Side-chain replacements in an antibody Fv directed at a MarR family regulator

A methionine on one of the target's strands, reached by two different heavy-chain loops in the starting model, marked the site studied here. The target was a MarR family transcriptional regulator from Sphaerisporangium, possibly a single domain of it, and the binder was an antibody Fv. All structures, and every gain, loss or tie in binding, were computational estimates rather than measurements.

Target sequence: MTGPPPLPHAVLRLIEIQVAMLERRYPGWEITRLMTREGVPGGWLARRRTAVTHSQRVAGVLRDLVRDDAVDLVVALEVQGEIERAMGCVPRQAGRGDGP

Starting design: VH: EVQLQQSGAELVKPGASVKLSCTSSGFTDYNYYLQWVKQRPEEGLEWIGRILSYGTSTKYDPKFQGKATITVDTSSNTAYLQLNSLTSEDTALYYCTRDDLLSPNTFGYWGQGTLVTVSA VL: DIQMTQSPASLSASVGETVTITCRASGNVDDYLSWFQQKQGKSPQLLVYSASSLADGVPSRFSGSGSGTQYSLKINSLQPEDFGTYYCQHSSYYPFTFGGGTKLEIK

Numbering runs sequentially along each chain, not by an antibody convention. Binder residues are labelled heavy-chain or light-chain, and all others belong to the target. Each candidate was built on the best design so far and compared with it.

The first candidate changed heavy-chain Asn31 to Met in CDR-H1. The asparagine lay against Leu34 and hydrogen-bonded to the backbone of Met35. The predictions suggested that this may render the binder far less potent, and it was dropped. No reliable complex emerged, plausibly because methionine is longer and cannot replace the amide's hydrogen bond.

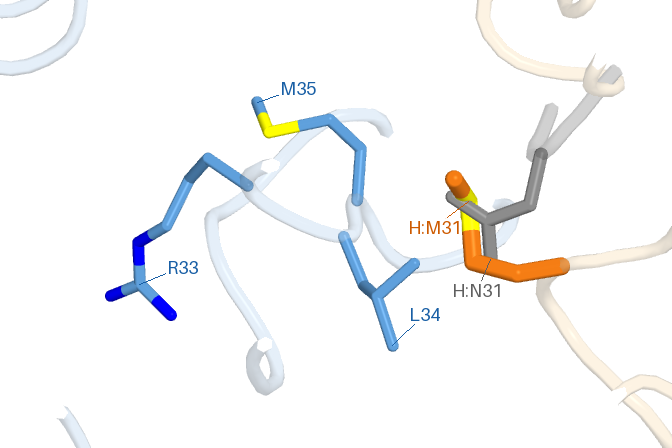
Heavy-chain Asn31 to Met near Arg33, Leu34 and Met35, with the old side chain gray, the new one orange and target residues blue. Each close-up shows one of several predicted models, with close polar atoms joined by dashes; some don't hold up in repeat predictions, and the text doesn't count them.

Heavy-chain Leu102 to Trp altered a CDR-H3 residue that grazed Leu34 and Val66. One would expect this candidate to bind much more weakly than the starting design, which was retained. Its placement on the target was uncertain, and the indole may have been too bulky for the space.

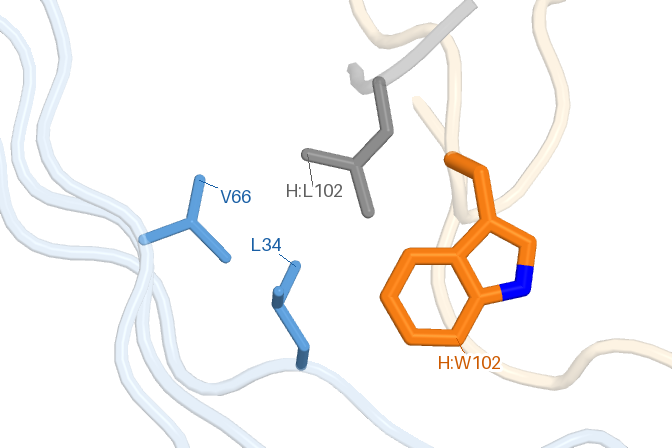
Heavy-chain Leu102 to Trp near Leu34 and Val66.

Heavy-chain Tyr54 to Asp, in CDR-H2, replaced a residue that packed against Leu7 and Met35 and hydrogen-bonded to the Arg33 backbone. This candidate was predicted to be by far the weaker binder and was discarded. It had no dependable binding mode, probably because a short, charged side chain could neither cover those nonpolar residues nor reach the backbone.

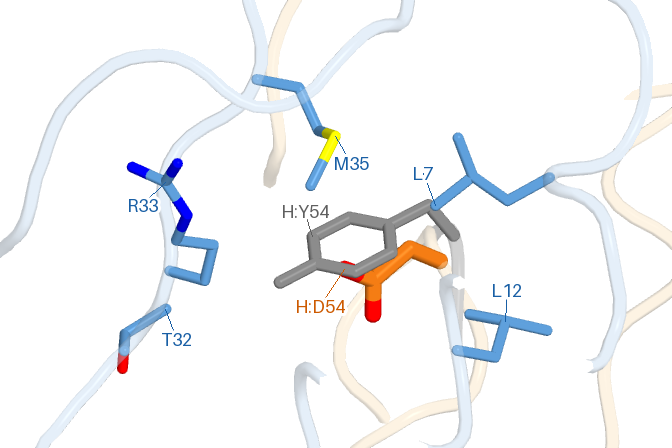
Heavy-chain Tyr54 to Asp, overlaid on the earlier pose, near Leu7, Arg33 and Met35.

Heavy-chain Leu101 to Ile concerned a CDR-H3 residue that rested on Leu45 and hydrogen-bonded through its backbone to Arg47. The replacement was predicted to make the binder more potent, and the candidate became the best design so far. Isoleucine kept the hydrogen bond but lost the Leu45 contact, so the contacts did not explain the gain. Its β-branch may have steadied the loop.

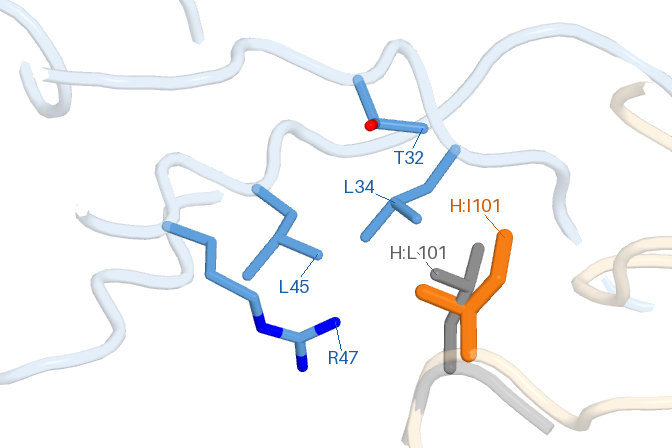
Heavy-chain Leu101 to Ile near Thr32, Leu34, Leu45 and Arg47.

Heavy-chain Asn105 to Pro changed a CDR-H3 position with no lasting target contact. The candidate was expected to bind about as tightly as the best design so far and was not adopted. Proline also stayed clear of the target, and the loop apparently tolerated its rigidity.

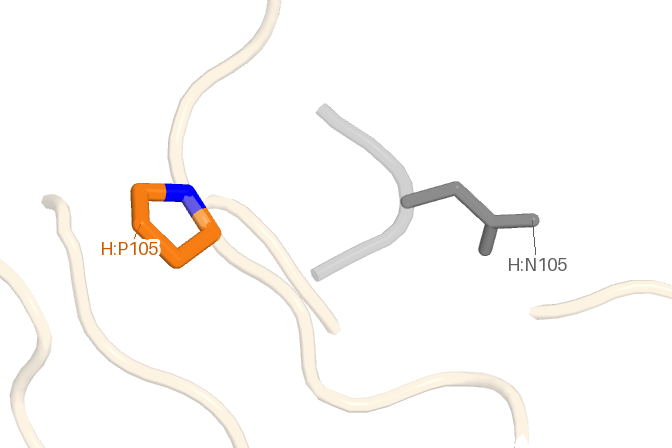
Heavy-chain Asn105 to Pro, with the earlier binder overlaid on the new pose and no target residue in range.

The next candidate combined heavy-chain Leu52 to Ile, heavy-chain Ser57 to Asp and light-chain Tyr93 to Ser. The leucine had packed against Thr32, the serine had no steady partner, and the tyrosine had lain on Arg49 and Thr50. The candidate was probably the stronger binder by prediction, and all three replacements were carried forward. The new isoleucine only brushed Thr32 and Arg33, the new serine only brushed Arg49, and the aspartate sat near the like-charged Glu30. These contacts did not account for the gain, and no single replacement could be credited.

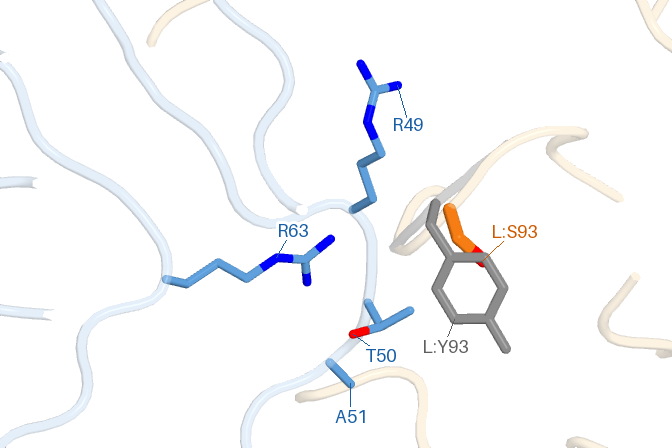
Light-chain Tyr93 to Ser near Arg49, Thr50, Ala51 and Arg63.

Heavy-chain Thr56 to Ser removed a methyl group from a CDR-H2 residue in slight contact with Glu16. The model indicated that this may lower potency, so threonine stayed. Serine still grazed Glu16, while light-chain Asp30 lost its packing on Ala51. Removing the branch may have loosened the loop, although the link to that distant contact was unclear.

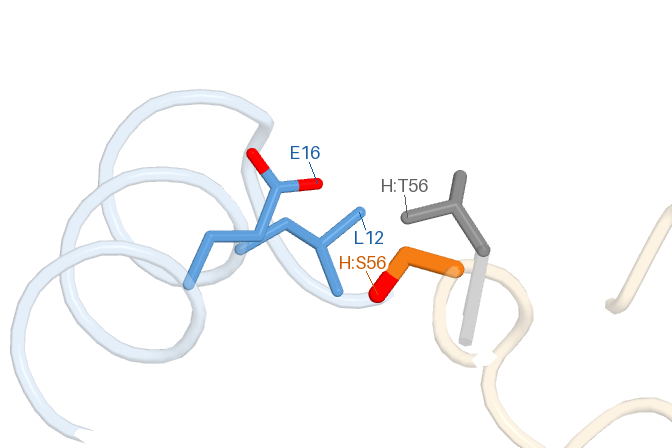
Heavy-chain Thr56 to Ser near Leu12 and Glu16.

Heavy-chain Asp29 to Ser affected a CDR-H1 residue that made no persistent target contact. One would expect this candidate to bind far more weakly, and it was set aside. Serine made no steady contact either, but the binder shifted. Heavy-chain Tyr30 left Gly3, and heavy-chain Tyr54 lost both its Leu7 packing and its hydrogen bond to Arg33. The aspartate may therefore have helped position the contacting loops.

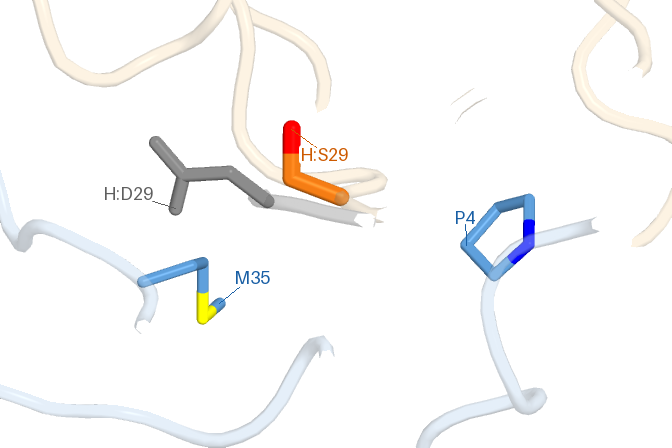
Heavy-chain Asp29 to Ser, with the earlier binder overlaid on the new pose, near Pro4 and Met35.

Light-chain Leu33 to Phe enlarged a CDR-L1 residue that did not engage the target. The candidate was predicted to be about an equally good binder, and leucine was kept. Phenylalanine made no steady contact itself. Light-chain Tyr32 gained a hydrogen bond to Asp64 while heavy-chain Tyr30 lost Gly3, changes that may have offset each other.

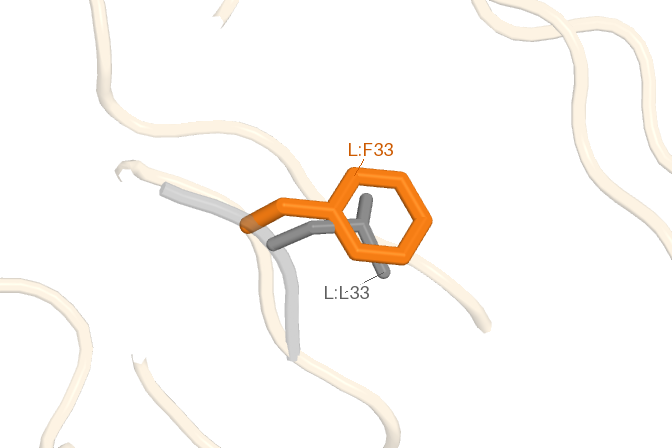
Light-chain Leu33 to Phe, with no target residue in range.

Heavy-chain Gly26 to Leu added a side chain at the start of CDR-H1, where glycine had no stable target contact. This was predicted to render the binder less potent and was not kept. Leucine found no partner. Heavy-chain Tyr30 gained Leu7 packing and a hydrogen bond to the Pro5 backbone but lost Gly3 and Arg37, and light-chain Asp30 lost Ala51. The loop may have relied on backbone angles that favor glycine.

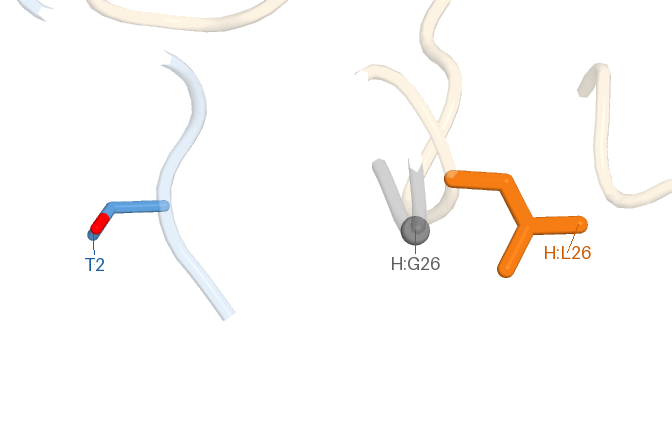
Heavy-chain Gly26 to Leu near Thr2.

Heavy-chain Pro104 to Gly removed a CDR-H3 ring that packed against Arg47. The candidate was expected to bind more weakly, so proline remained. Glycine made no lasting contact, and the likely costs were lost packing and a more flexible loop.

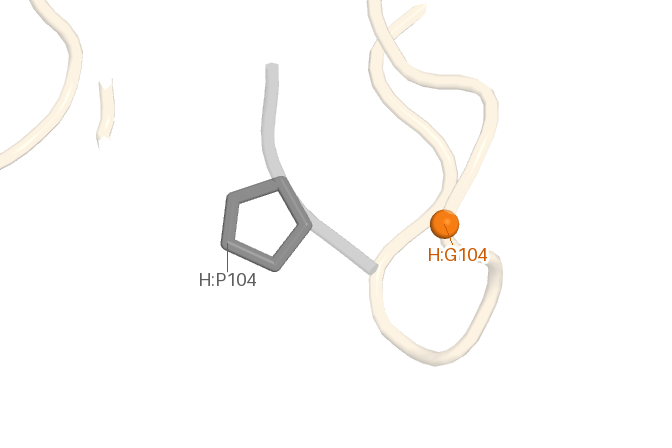
Heavy-chain Pro104 to Gly, with the earlier binder overlaid on the new pose and no target residue in range.

Heavy-chain Thr58 to Ile, heavy-chain Thr106 to Tyr and light-chain Ser91 to Asp were introduced together, at positions without steady target contacts. This candidate was predicted to be much the weaker binder and was rejected. Only the aspartate engaged the target, through a backbone hydrogen bond with Arg63. Heavy-chain Ile52 gained packing on Thr32, and heavy-chain Thr74 and Ser75 hydrogen-bonded to the backbone of Pro4 and Gly3, respectively. However, heavy-chain Tyr30 lost Gly3 and Met35, and heavy-chain Ile101 lost its bond to Arg47. The losses apparently outweighed the gains, though the responsible replacement could not be identified.

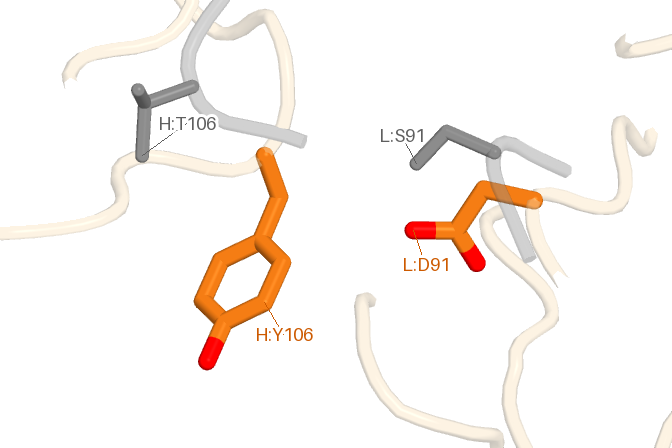
Light-chain Ser91 to Asp and heavy-chain Thr106 to Tyr, with no target residue in range.

Heavy-chain Thr56 to Ile revisited the threonine that grazed Glu16. The predictions left the binder about equally potent, and the replacement was not adopted. Isoleucine packed against the helix residues Leu12, Ile15 and Glu16 without evident benefit. Together with the serine result, this suggested that a β-branched side chain mattered more here than added contact.

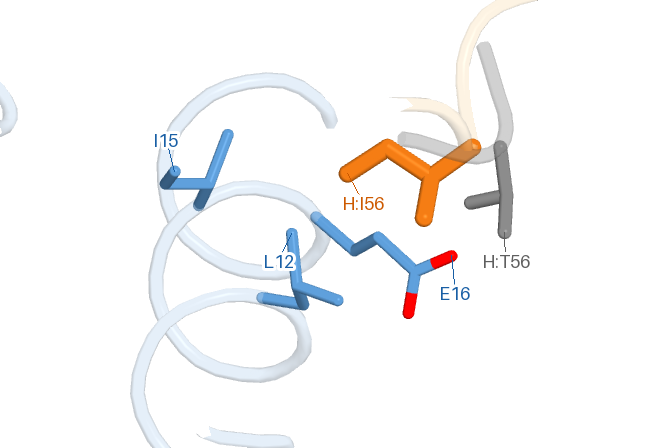
Heavy-chain Thr56 to Ile near Leu12, Ile15 and Glu16.

Another candidate joined heavy-chain Gly26 to Arg and heavy-chain Tyr30 to Leu with the reversion of light-chain Ser93 to Tyr. The glycine had no steady contact and the serine brushed Arg49, whereas heavy-chain Tyr30 lay among Gly3, Pro4, Pro5, Met35, Arg37, Glu38 and Gly39. One would expect far weaker binding from this combination, which was dropped. No reliable complex was obtained. Loss of the broad aromatic surface was a plausible cause, but the other replacements may have contributed.

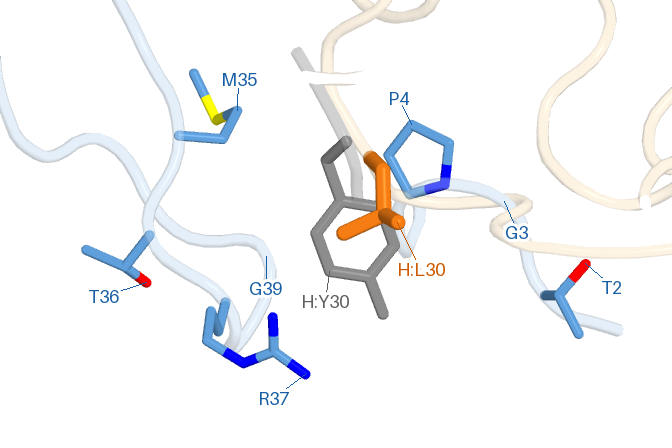
Heavy-chain Tyr30 to Leu, overlaid on the earlier pose, near Gly3, Pro4, Met35, Arg37 and Gly39.

Heavy-chain Phe27 to His, heavy-chain Leu102 to Tyr and light-chain Tyr94 to His were tested together. The phenylalanine grazed Thr2, the leucine now packed against Leu34, and the tyrosine both lay on Glu30 and hydrogen-bonded to it. The candidate was predicted to be a far weaker binder and was discarded. Its position could not be modelled with confidence. Crowding at heavy-chain position 102 would agree with the tryptophan result, but disruption of the Glu30 contact was also possible.

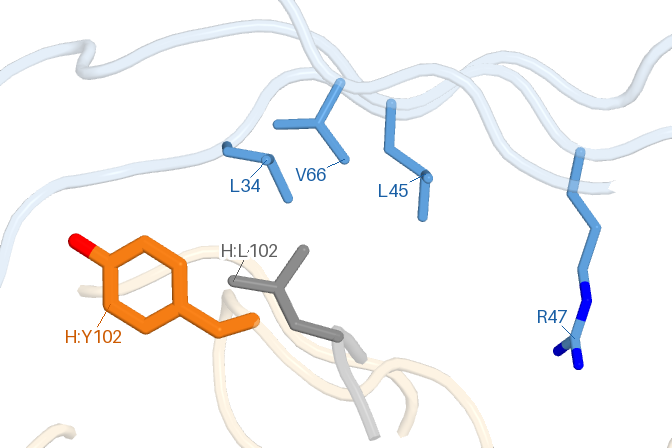
Heavy-chain Leu102 to Tyr near Leu34, Leu45, Arg47 and Val66.

Heavy-chain Tyr32 to Ile, Tyr54 to Leu and Gly55 to Ser formed another candidate. The first of these residues brushed Pro4, the second held Leu7, Met35 and the Arg33 backbone, and the third had no steady contact. The set was predicted to make the binder far less potent and was not retained. No dependable arrangement emerged. Leucine is nonpolar but cannot supply tyrosine's hydrogen bond, a possible cause that this combination did not isolate.

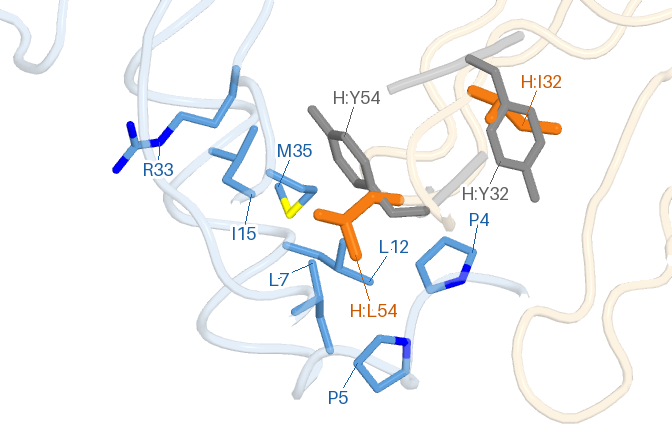
Heavy-chain Tyr54 to Leu and Tyr32 to Ile, overlaid on the earlier pose, near Pro4, Leu7, Arg33 and Met35.

Heavy-chain Phe27 to Met, heavy-chain Tyr54 to Asp and light-chain Tyr94 to Arg replaced the residues that met, respectively, Thr2, the patch of Leu7, Arg33 and Met35, and Glu30. This candidate was expected to bind much more weakly and was rejected. It docked differently, with the methionine unengaged, the aspartate against Leu62, and the arginine forming salt bridges with Asp68, Asp69 and Asp72. These new pairings apparently did not compensate for the original interface, and the aspartate had already been unfavorable alone.

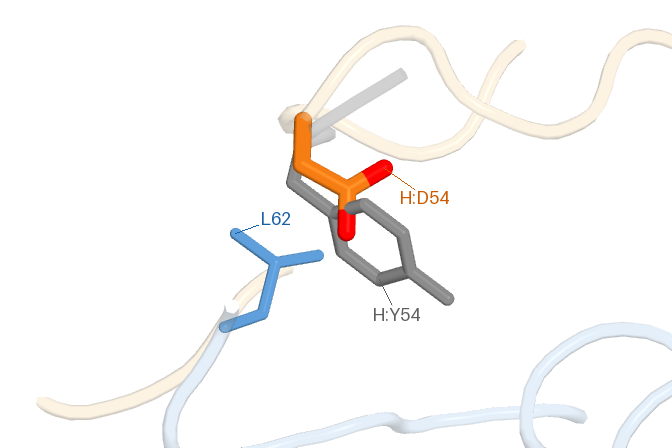
Heavy-chain Tyr54 to Asp, with the earlier binder overlaid on the new pose, near Leu62.

The best design overall carried heavy-chain Leu52 to Ile, Ser57 to Asp and Leu101 to Ile, plus light-chain Tyr93 to Ser. It was predicted to bind far better than the starting design, with a confidently modelled interface.

Final design: VH: EVQLQQSGAELVKPGASVKLSCTSSGFTDYNYYLQWVKQRPEEGLEWIGRIISYGTDTKYDPKFQGKATITVDTSSNTAYLQLNSLTSEDTALYYCTRDDILSPNTFGYWGQGTLVTVSA VL: DIQMTQSPASLSASVGETVTITCRASGNVDDYLSWFQQKQGKSPQLLVYSASSLADGVPSRFSGSGSGTQYSLKINSLQPEDFGTYYCQHSSSYPFTFGGGTKLEIK

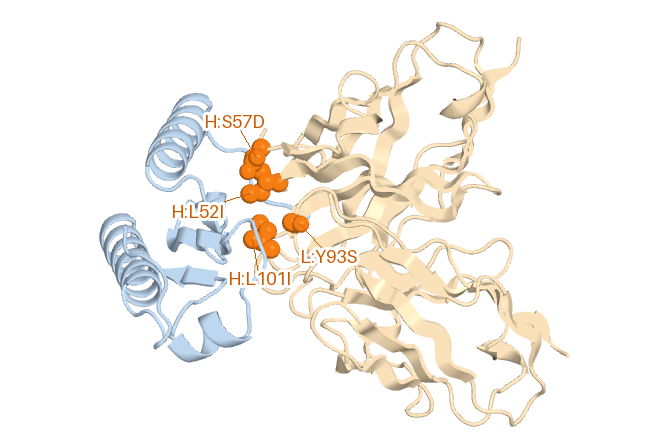
The final complex, with the target pale blue, the binder pale orange and side chains that differ from the start as orange spheres.

Overall, the predictions favored a binder that grips the strand from Arg33 to Met35 with both packing and hydrogen bonds to its backbone, supplied by heavy-chain Asn31 and Tyr54. They favored compact aliphatic residues at heavy-chain positions 101 and 102, beside Thr32 and Leu34, together with heavy-chain Pro104 against Arg47. The preferred model also placed the ring of heavy-chain Tyr30 among the target's N-terminal residues and the Arg37 loop, paired Glu30 with heavy-chain Arg50 and light-chain Tyr94, met Arg57 with light-chain Asp30, and held Arg63 with light-chain Tyr32 and Ser92, although none of these was tested alone. The predictions argued against a large aromatic residue at heavy-chain position 102, a short acidic one at 54, loss of the amide at 31 or loss of the branch at 56. They also favored keeping heavy-chain Gly26 and Asp29, which appeared to support the interface without steadily touching the target.